Q: The target is an addiction module antitoxin from Bacillota, with this sequence: MFEIIATEQFEKDIKFYKRKKKFTNIDDDIDAIIEELEEGNLIGDELKGLELPSNEHSFKVRVANSNTNVGKSNGYRLIYYVVKDDLTIFLLTVYYKKEQEDITVREIVGLIEKYCMD

The starting antibody Fv has these heavy (HC) and light (LC) chains, each numbered sequentially: VH: QVQLVQSGAEVKKPGSSVKVSCKASGYTFTSFSISWVRQAPGQGLEYLGIIPPRLGIKNYNEKFKGRVTITADKSTSTAYMELSSLRSEDTAVYYCARLFDIDGEREEETGVWGQGTMVTVSS VL: DVVMTQSPLSLPVTLGQPASISCRSSQSLDGMLLKNELYWFQQRPGQSPRRLIYKASNRYSGVPDRFSGSGSGTDFTLKISRVEAEDVGVYYCMQGLTLPPTFGQGTKLEIK

Computed backbone of the complex, before any changes:
Amino acid sequence: MFEIIATEQFEKDIKFYKRKKKFTNIDDDIDAIIEELEEGNLIGDELKGLELPSNEHSFKVRVANSNTNVGKSNGYRLIYYVVKDDLTIFLLTVYYKKEQEDITVREIVGLIEKYCMD
Amino acid sequence: QVQLVQSGAEVKKPGSSVKVSCKASGYTFTSFSISWVRQAPGQGLEYLGIIPPRLGIKNYNEKFKGRVTITADKSTSTAYMELSSLRSEDTAVYYCARLFDIDGEREEETGVWGQGTMVTVSS
Amino acid sequence: DVVMTQSPLSLPVTLGQPASISCRSSQSLDGMLLKNELYWFQQRPGQSPRRLIYKASNRYSGVPDRFSGSGSGTDFTLKISRVEAEDVGVYYCMQGLTLPPTFGQGTKLEIK
Repeated sequence: MFEIIATEQFEKDIKFYKRKKKFTNIDDDIDAIIEELEEGNLIGDELKGLELPSNEHSFKVRVANSNTNVGKSNGYRLIYYVVKDDLTIFLLTVYYKKEQEDITVREIVGLIEKYCMD
Repeated sequence: QVQLVQSGAEVKKPGSSVKVSCKASGYTFTSFSISWVRQAPGQGLEYLGIIPPRLGIKNYNEKFKGRVTITADKSTSTAYMELSSLRSEDTAVYYCARLFDIDGEREEETGVWGQGTMVTVSS
Repeated sequence: DVVMTQSPLSLPVTLGQPASISCRSSQSLDGMLLKNELYWFQQRPGQSPRRLIYKASNRYSGVPDRFSGSGSGTDFTLKISRVEAEDVGVYYCMQGLTLPPTFGQGTKLEIK
């Protein structure tokens, strides 16, 4: 079982979508993803361009938005970072792809450096 | 007073390696990333790679991947760049710099460059 | 890689007159979290580059107020309101939104 840790950025994103965009289903849309991650199923696409240690990985998961009835291809993107030796997964950010620029590798490194220090 | 002081000029033969040092002072070494940039004679600036301060996550320019290794020694506040399998086109001034802040928080404190290290590769 | 294109590449200027340098990126320098990731550096003859502008429009401490930056998206400008003799050198823009960061070709400012 992996420990799932939501970063401050991720919590801010959830609040934004629930409160400002009125995407009240976002918790339900994400719940299945979190359950998979807790079981150690590292779903989604591994991000390229990061020189991470061998026990560390970062992934992007495509998630449908049930509030807007949009499938995975234009729904949310959930970015997470894994430290296998610690059995820990950091939820870095979530964003609605249809309304946002995609996150860059530079931005992902920045989130890891900012939030994933002990 | 923030300073980045680099090691001295080097003359190398093709096929060898060079390791350039960059000693930081005037700030907490682990507070900022160190980038490496080179400039061939009469040419523009070219990024080599970066070492962010806390997790040691590195990024290299794909052009140099496999030939460049960037490391840091926190106990001496010193960053290193090693370029292997040297060619004549690697002749350049090599700079270390606090080029930008990788996490985006303290950009007003960036933009500090070392004095440069001339590396000449000739037979 | 994001391509940064500067113009002009050579800029002769009369002392006391304004100068303007353009920098265009091949994609927007606004990301998901980061905005206006454009930097300007000055390199005087025989010296290391030195900082001028961060995030498109912010002067670093100690940079004279005759230097100003503007722009957003893909189009950015560095202006010198009144060129002085010490302003001779090569000016580079750099984007920091993506890895690798990339530089413009440089603009050589000369006094005519």

A: Every structure and binding outcome here is a prediction, and nothing has been measured.

Q: What does LC M32L do?

A: It is predicted to improve binding and becomes the working design. In CDR-L1, LC Met32 rests against the target's Thr93, Tyr95, Glu101 and Ile103. Leucine keeps Tyr95, Ile103 and a backbone hydrogen bond to target Glu107, and trades the other two for Gln100. Its shorter, less flexible side chain may fit this patch more neatly.

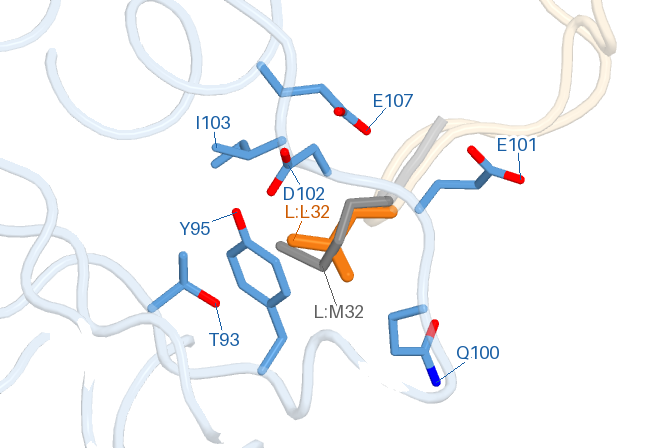
LC M32L, old side chain gray and new orange, with target residues including Tyr95, Gln100 and Ile103 in blue. Only one of the repeated predictions is pictured each time, with dashes for its possible hydrogen bonds; the text goes by what most predictions agree on, which may be fewer bonds.

Q: What about HC I102F + LC K35P?

A: The pair ranks worse. In CDR-H3, HC Ile102 touches target Arg106, Val109 and Glu113. Phenylalanine exchanges Glu113 for Gly110 and loses the backbone hydrogen bond to Arg106, which also loses its salt bridge with HC Glu107. LC position 35 makes no stable contact either way, but proline could reshape its loop, so either change may be responsible.

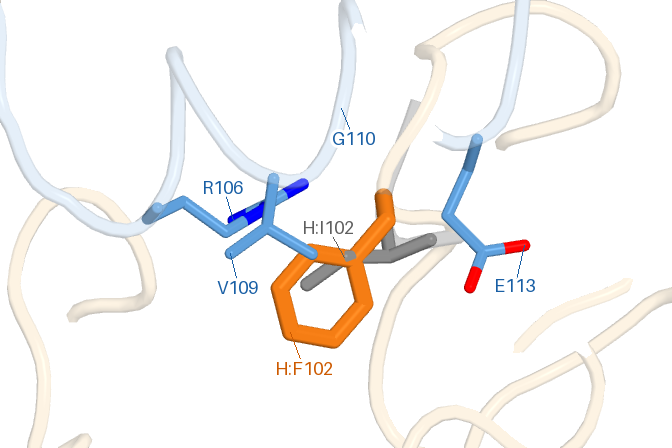
HC I102F beside target Arg106, Val109, Gly110 and Glu113.

Q: How does LC L32F fare?

A: Predicted affinity decreases sharply. Phenylalanine keeps all of leucine's partners and adds target Thr93, so the contacts don't explain the drop. The rigid ring may be too bulky here.

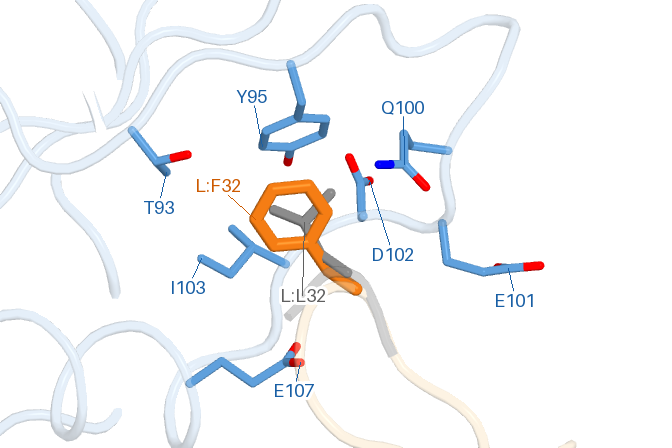
LC L32F among target Thr93, Tyr95, Gln100 and Ile103.

Q: And LC L34K?

A: It is predicted to bind far worse. LC Leu34 in CDR-L1 lies against target Arg106 and Glu107. Lysine does too, but brings a positive charge close to the arginine, which loses its hydrogen bonds to the backbones of HC Asp101 and Ile102. Repulsion probably unsettles a residue that both chains hold.

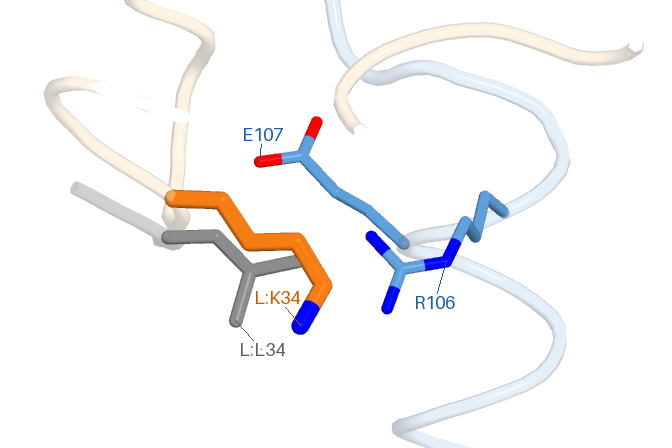
LC L34K next to target Arg106 and Glu107.

Q: What happens with LC L34H?

A: Predicted binding is about the same, so leucine stays. Histidine preserves the contacts with target Arg106 and Glu107. Elsewhere, LC Thr98 gains a hydrogen bond to target Val105, while HC Ile102 loses touch with target Glu113. Being mostly neutral, histidine presumably avoids lysine's repulsion.

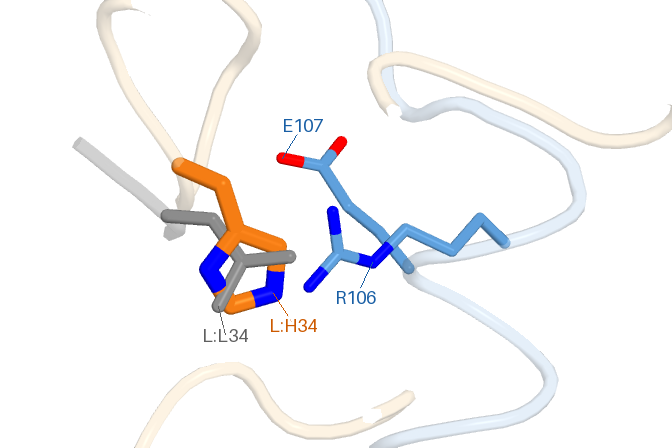
LC L34H with target Arg106 and Glu107.

Q: What is the effect of HC D101Y?

A: The predicted effect is neutral, and the change is not kept. This CDR-H3 residue bonds to target Arg106 through its backbone, which tyrosine can do as well as aspartate. That may explain the tolerance, although HC Leu55 loses a hydrogen bond to target Glu113.

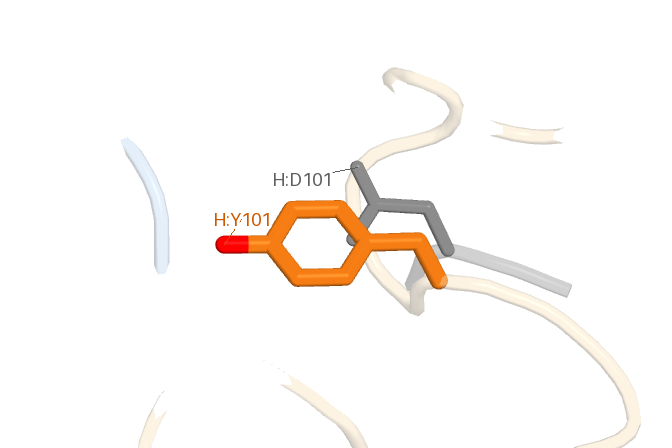
HC D101Y, with no target residue near enough to draw.

Q: And its neighbor, HC F100E?

A: This change is predicted to impair binding. HC Phe100 lies against target Arg106, whereas glutamate finds no lasting partner despite its complementary charge. The arginine's salt bridges to HC Glu107 and LC Glu37 also disappear, suggesting that the ring helps position it between those acids.

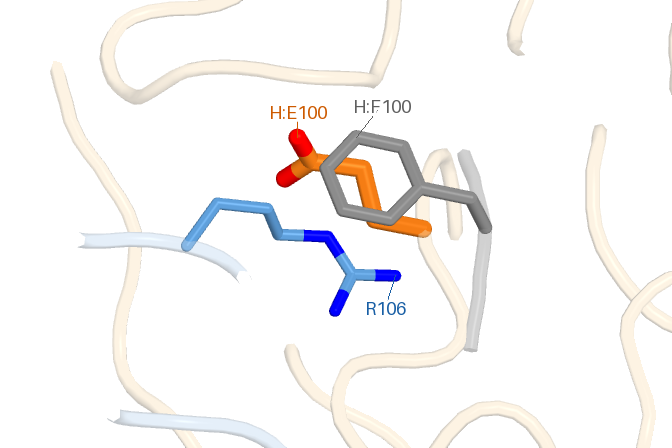
HC F100E near target Arg106.

Q: How does HC D103R compare?

A: Predicted affinity increases, and the change joins LC M32L in the working design. HC Asp103 in CDR-H3 touches only target Gly110, while arginine reaches Glu113 and Lys114 further along the helix. Greater length and a positive charge near Glu113 plausibly help, though no salt bridge appears in this design.

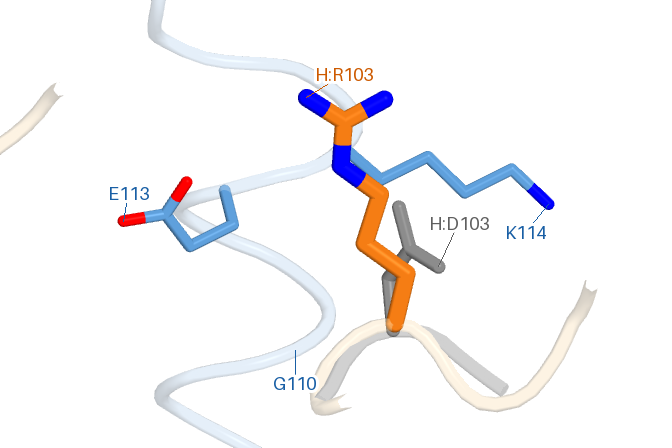
HC D103R alongside target Gly110, Glu113 and Lys114.

Q: What comes of LC G31Q?

A: The design ranks worse. LC Gly31 in CDR-L1 only grazes target Glu101 and Glu107. Glutamine adds hydrogen bonds to target Glu107 and the Asp102 backbone, but neighboring LC Leu32 loses its hold on target Tyr95, Ile103 and Glu107. The new bonds seem not to repay that disturbance.

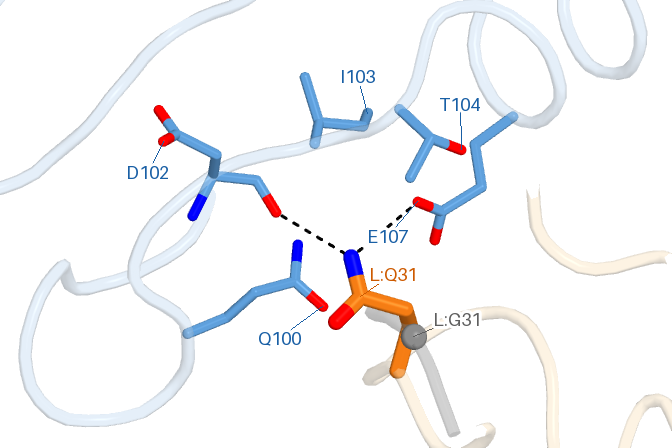
LC G31Q with target Gln100, Asp102 and Glu107.

Q: What about HC F100E + HC I102D?

A: The predicted effect is strongly negative. This time HC Glu100 does form a salt bridge with target Arg106. However, HC Asp102 retains only target Val109, giving up isoleucine's contacts with Arg106 and Glu113. Replacing two hydrophobic side chains in an already acidic loop probably costs more than the bridge returns, though each change's share is unclear.

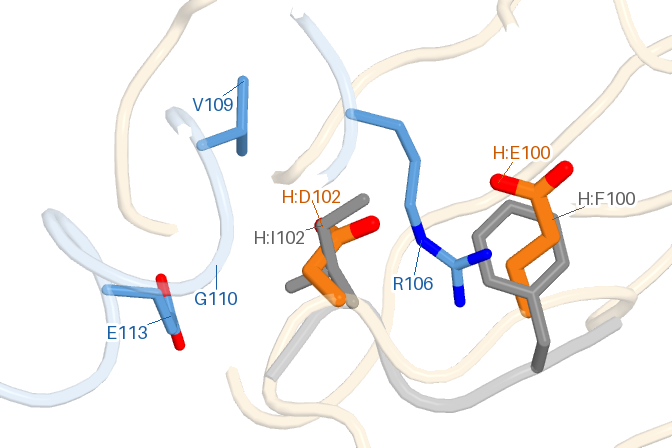
HC F100E + HC I102D facing target Arg106, Val109, Gly110 and Glu113.

Q: How does LC L32F do with HC Arg103 in place?

A: It is again predicted to bind worse. As before, the ring adds target Thr93 to leucine's contacts. Losing in both backgrounds suggests that shape matters more here than extra hydrophobic surface.

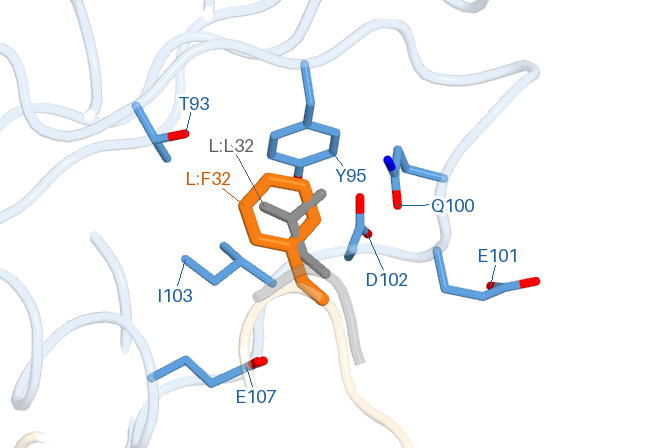
LC L32F beside target Thr93, Tyr95, Gln100 and Ile103.

Q: And HC D101Q + LC L99W?

A: Predicted affinity decreases. HC Gln101 keeps the backbone bond to target Arg106. In CDR-L3, LC Leu99 touches that arginine, and tryptophan reaches target Val105 as well. Meanwhile, CDR-H2 loses contacts with target Glu51, Ile112 and Glu113. The large ring might shift how the antibody sits, but neither change is seen alone.

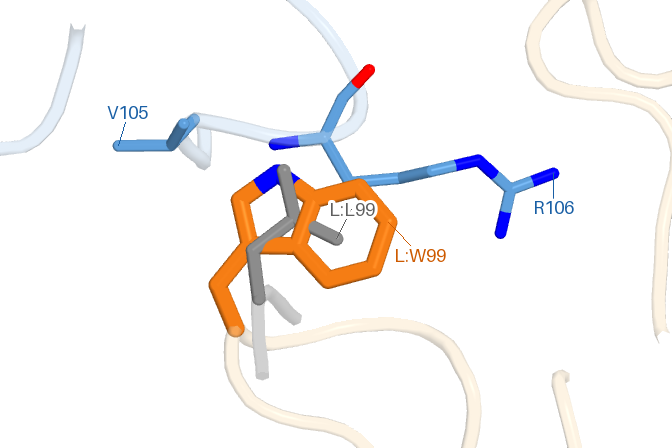
LC L99W against target Val105 and Arg106.

Q: What does LC G31Y do?

A: It ranks far worse. Tyrosine lies against target Glu101 and Thr104, where glycine makes little contact, while HC Ile57 parts from target Ile112. Those differences hardly explain so large a drop. Since glutamine also loses here, the loop may need glycine's small size or backbone freedom.

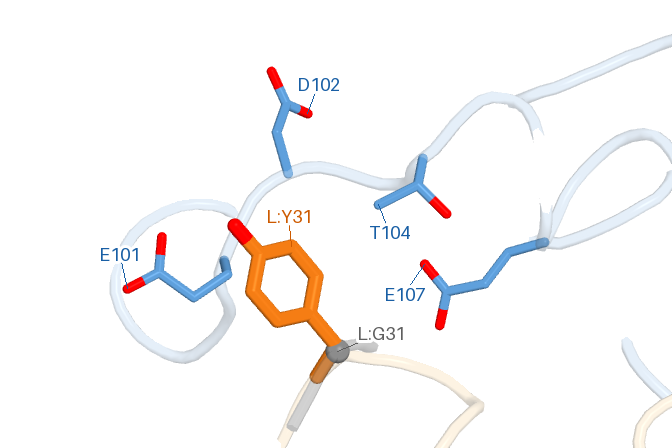
LC G31Y near target Glu101, Asp102, Thr104 and Glu107.

Q: How about HC R103H + LC L99D?

A: Together they are predicted to impair binding severely. Histidine still touches target Glu113 and Lys114, though it largely lacks arginine's charge. LC Asp99 only brushes target Val105 and Arg106, losing leucine's packing on the latter, and CDR-H2 again sheds contacts. Lost hydrophobic cover for Arg106 is a plausible cause, but the two changes cannot be separated.

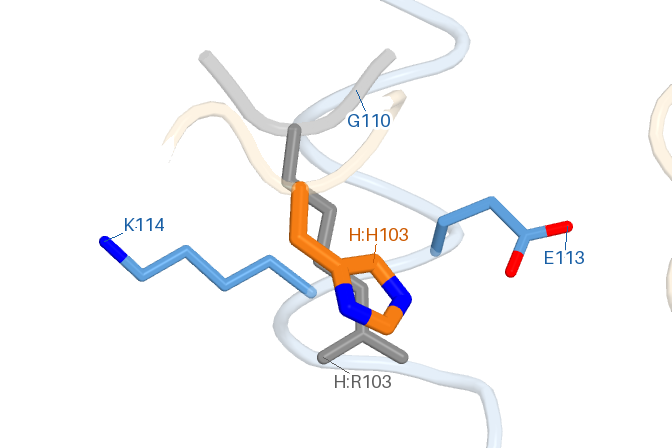
HC R103H by target Gly110, Glu113 and Lys114.

Q: What happens with LC D30M?

A: Predicted affinity decreases greatly. LC Asp30 in CDR-L1 has only a glancing contact with target Glu101, and the variant cannot be placed reliably on the target, so contacts offer no explanation. Aspartate might support the loop's shape.

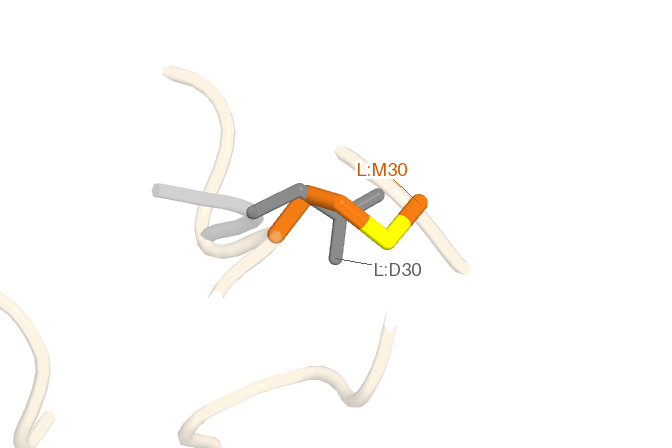
LC D30M laid onto the earlier design's pose, with no target residue near enough to draw.

Q: And LC L34I?

A: It ranks about level, leaving the working design as it is. Isoleucine reproduces leucine's packing on target Arg106 and Glu107 and its backbone bond to Glu107. As with histidine, a different shape seems acceptable when it brings no full positive charge.

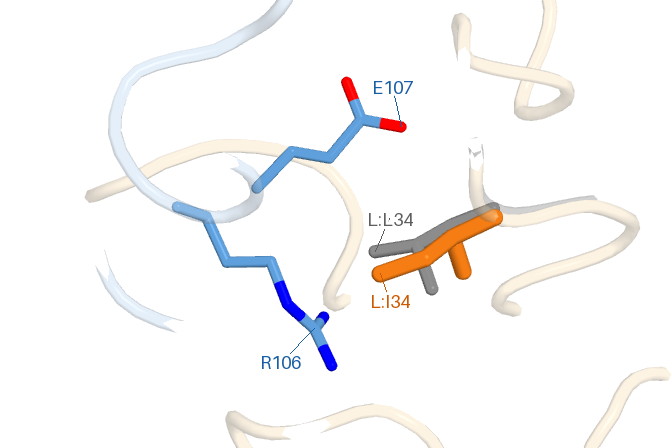
LC L34I beside target Arg106 and Glu107.

Q: What about HC P52V + LC T98D?

A: The pair is predicted to bind better, and both changes are kept. In CDR-L3, LC Thr98 scarcely reaches the target, whereas aspartate rests on target Thr104 and hydrogen-bonds to the Val105 backbone. That is the start of a helix, where exposed backbone amides generally suit an acidic side chain. In CDR-H2, valine loosens proline's contact with target Glu113, yet salt bridges appear from HC Arg103 to Glu113 and from HC Lys58 to target Glu51. Either change, or both, could account for the gain.

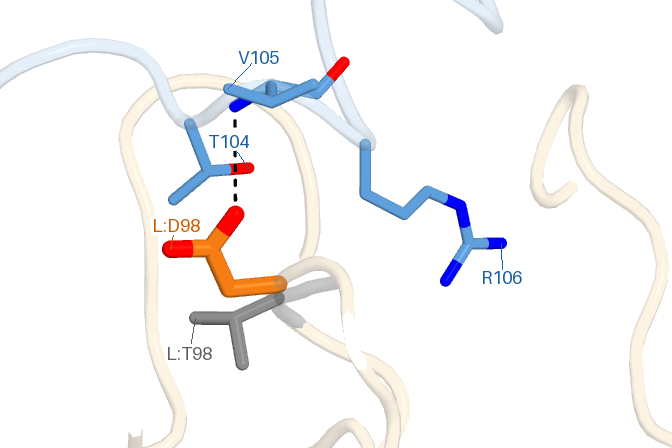
LC T98D with target Thr104, Val105 and Arg106.

Q: Which design is best overall?

A: The one carrying HC P52V + HC D103R + LC M32L + LC T98D. It ranks far better than the start, and its interface is predicted with confidence. Its sequence is: VH: QVQLVQSGAEVKKPGSSVKVSCKASGYTFTSFSISWVRQAPGQGLEYLGIIVPRLGIKNYNEKFKGRVTITADKSTSTAYMELSSLRSEDTAVYYCARLFDIRGEREEETGVWGQGTMVTVSS VL: DVVMTQSPLSLPVTLGQPASISCRSSQSLDGLLLKNELYWFQQRPGQSPRRLIYKASNRYSGVPDRFSGSGSGTDFTLKISRVEAEDVGVYYCMQGLDLPPTFGQGTKLEIK

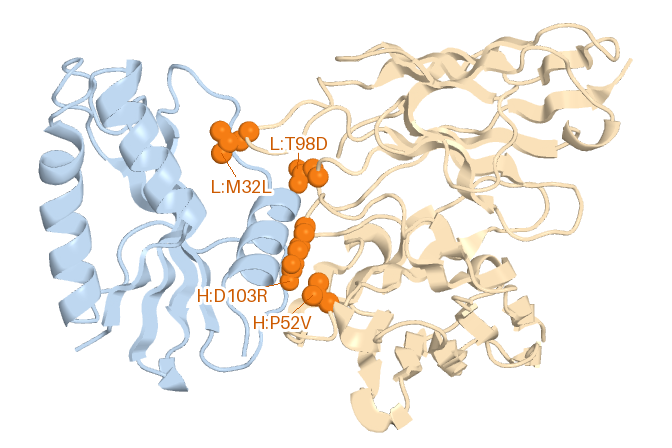
The whole final complex, target pale blue and binder pale orange, with side chains that differ from the start as orange spheres.

Q: What does this target want from a binder?

A: The predictions favor enclosing target Arg106 with both chains. HC Phe100, HC Ile102, LC Leu34 and LC Leu99 provide hydrophobic packing, while HC Glu107 and LC Glu37 balance its charge. Along the same helix, the best design places LC Asp98 at the target's Val105 backbone, the CDR-L1 backbone at target Glu107, the long, positive HC Arg103 at target Glu113, and HC Glu105 at target Lys114. To either side, leucine is preferred at LC position 32, and CDR-H2 covers target Ile112 with aliphatic side chains and meets target Glu51 with a lysine.

HC position 101 and LC position 34 allow some variety. The predictions disfavor lysine beside target Arg106, phenylalanine at LC position 32, and the replacements tried for LC Asp30 and Gly31. Designs that swap the arginine's hydrophobic neighbors for acids also rank worse, even when a new salt bridge forms.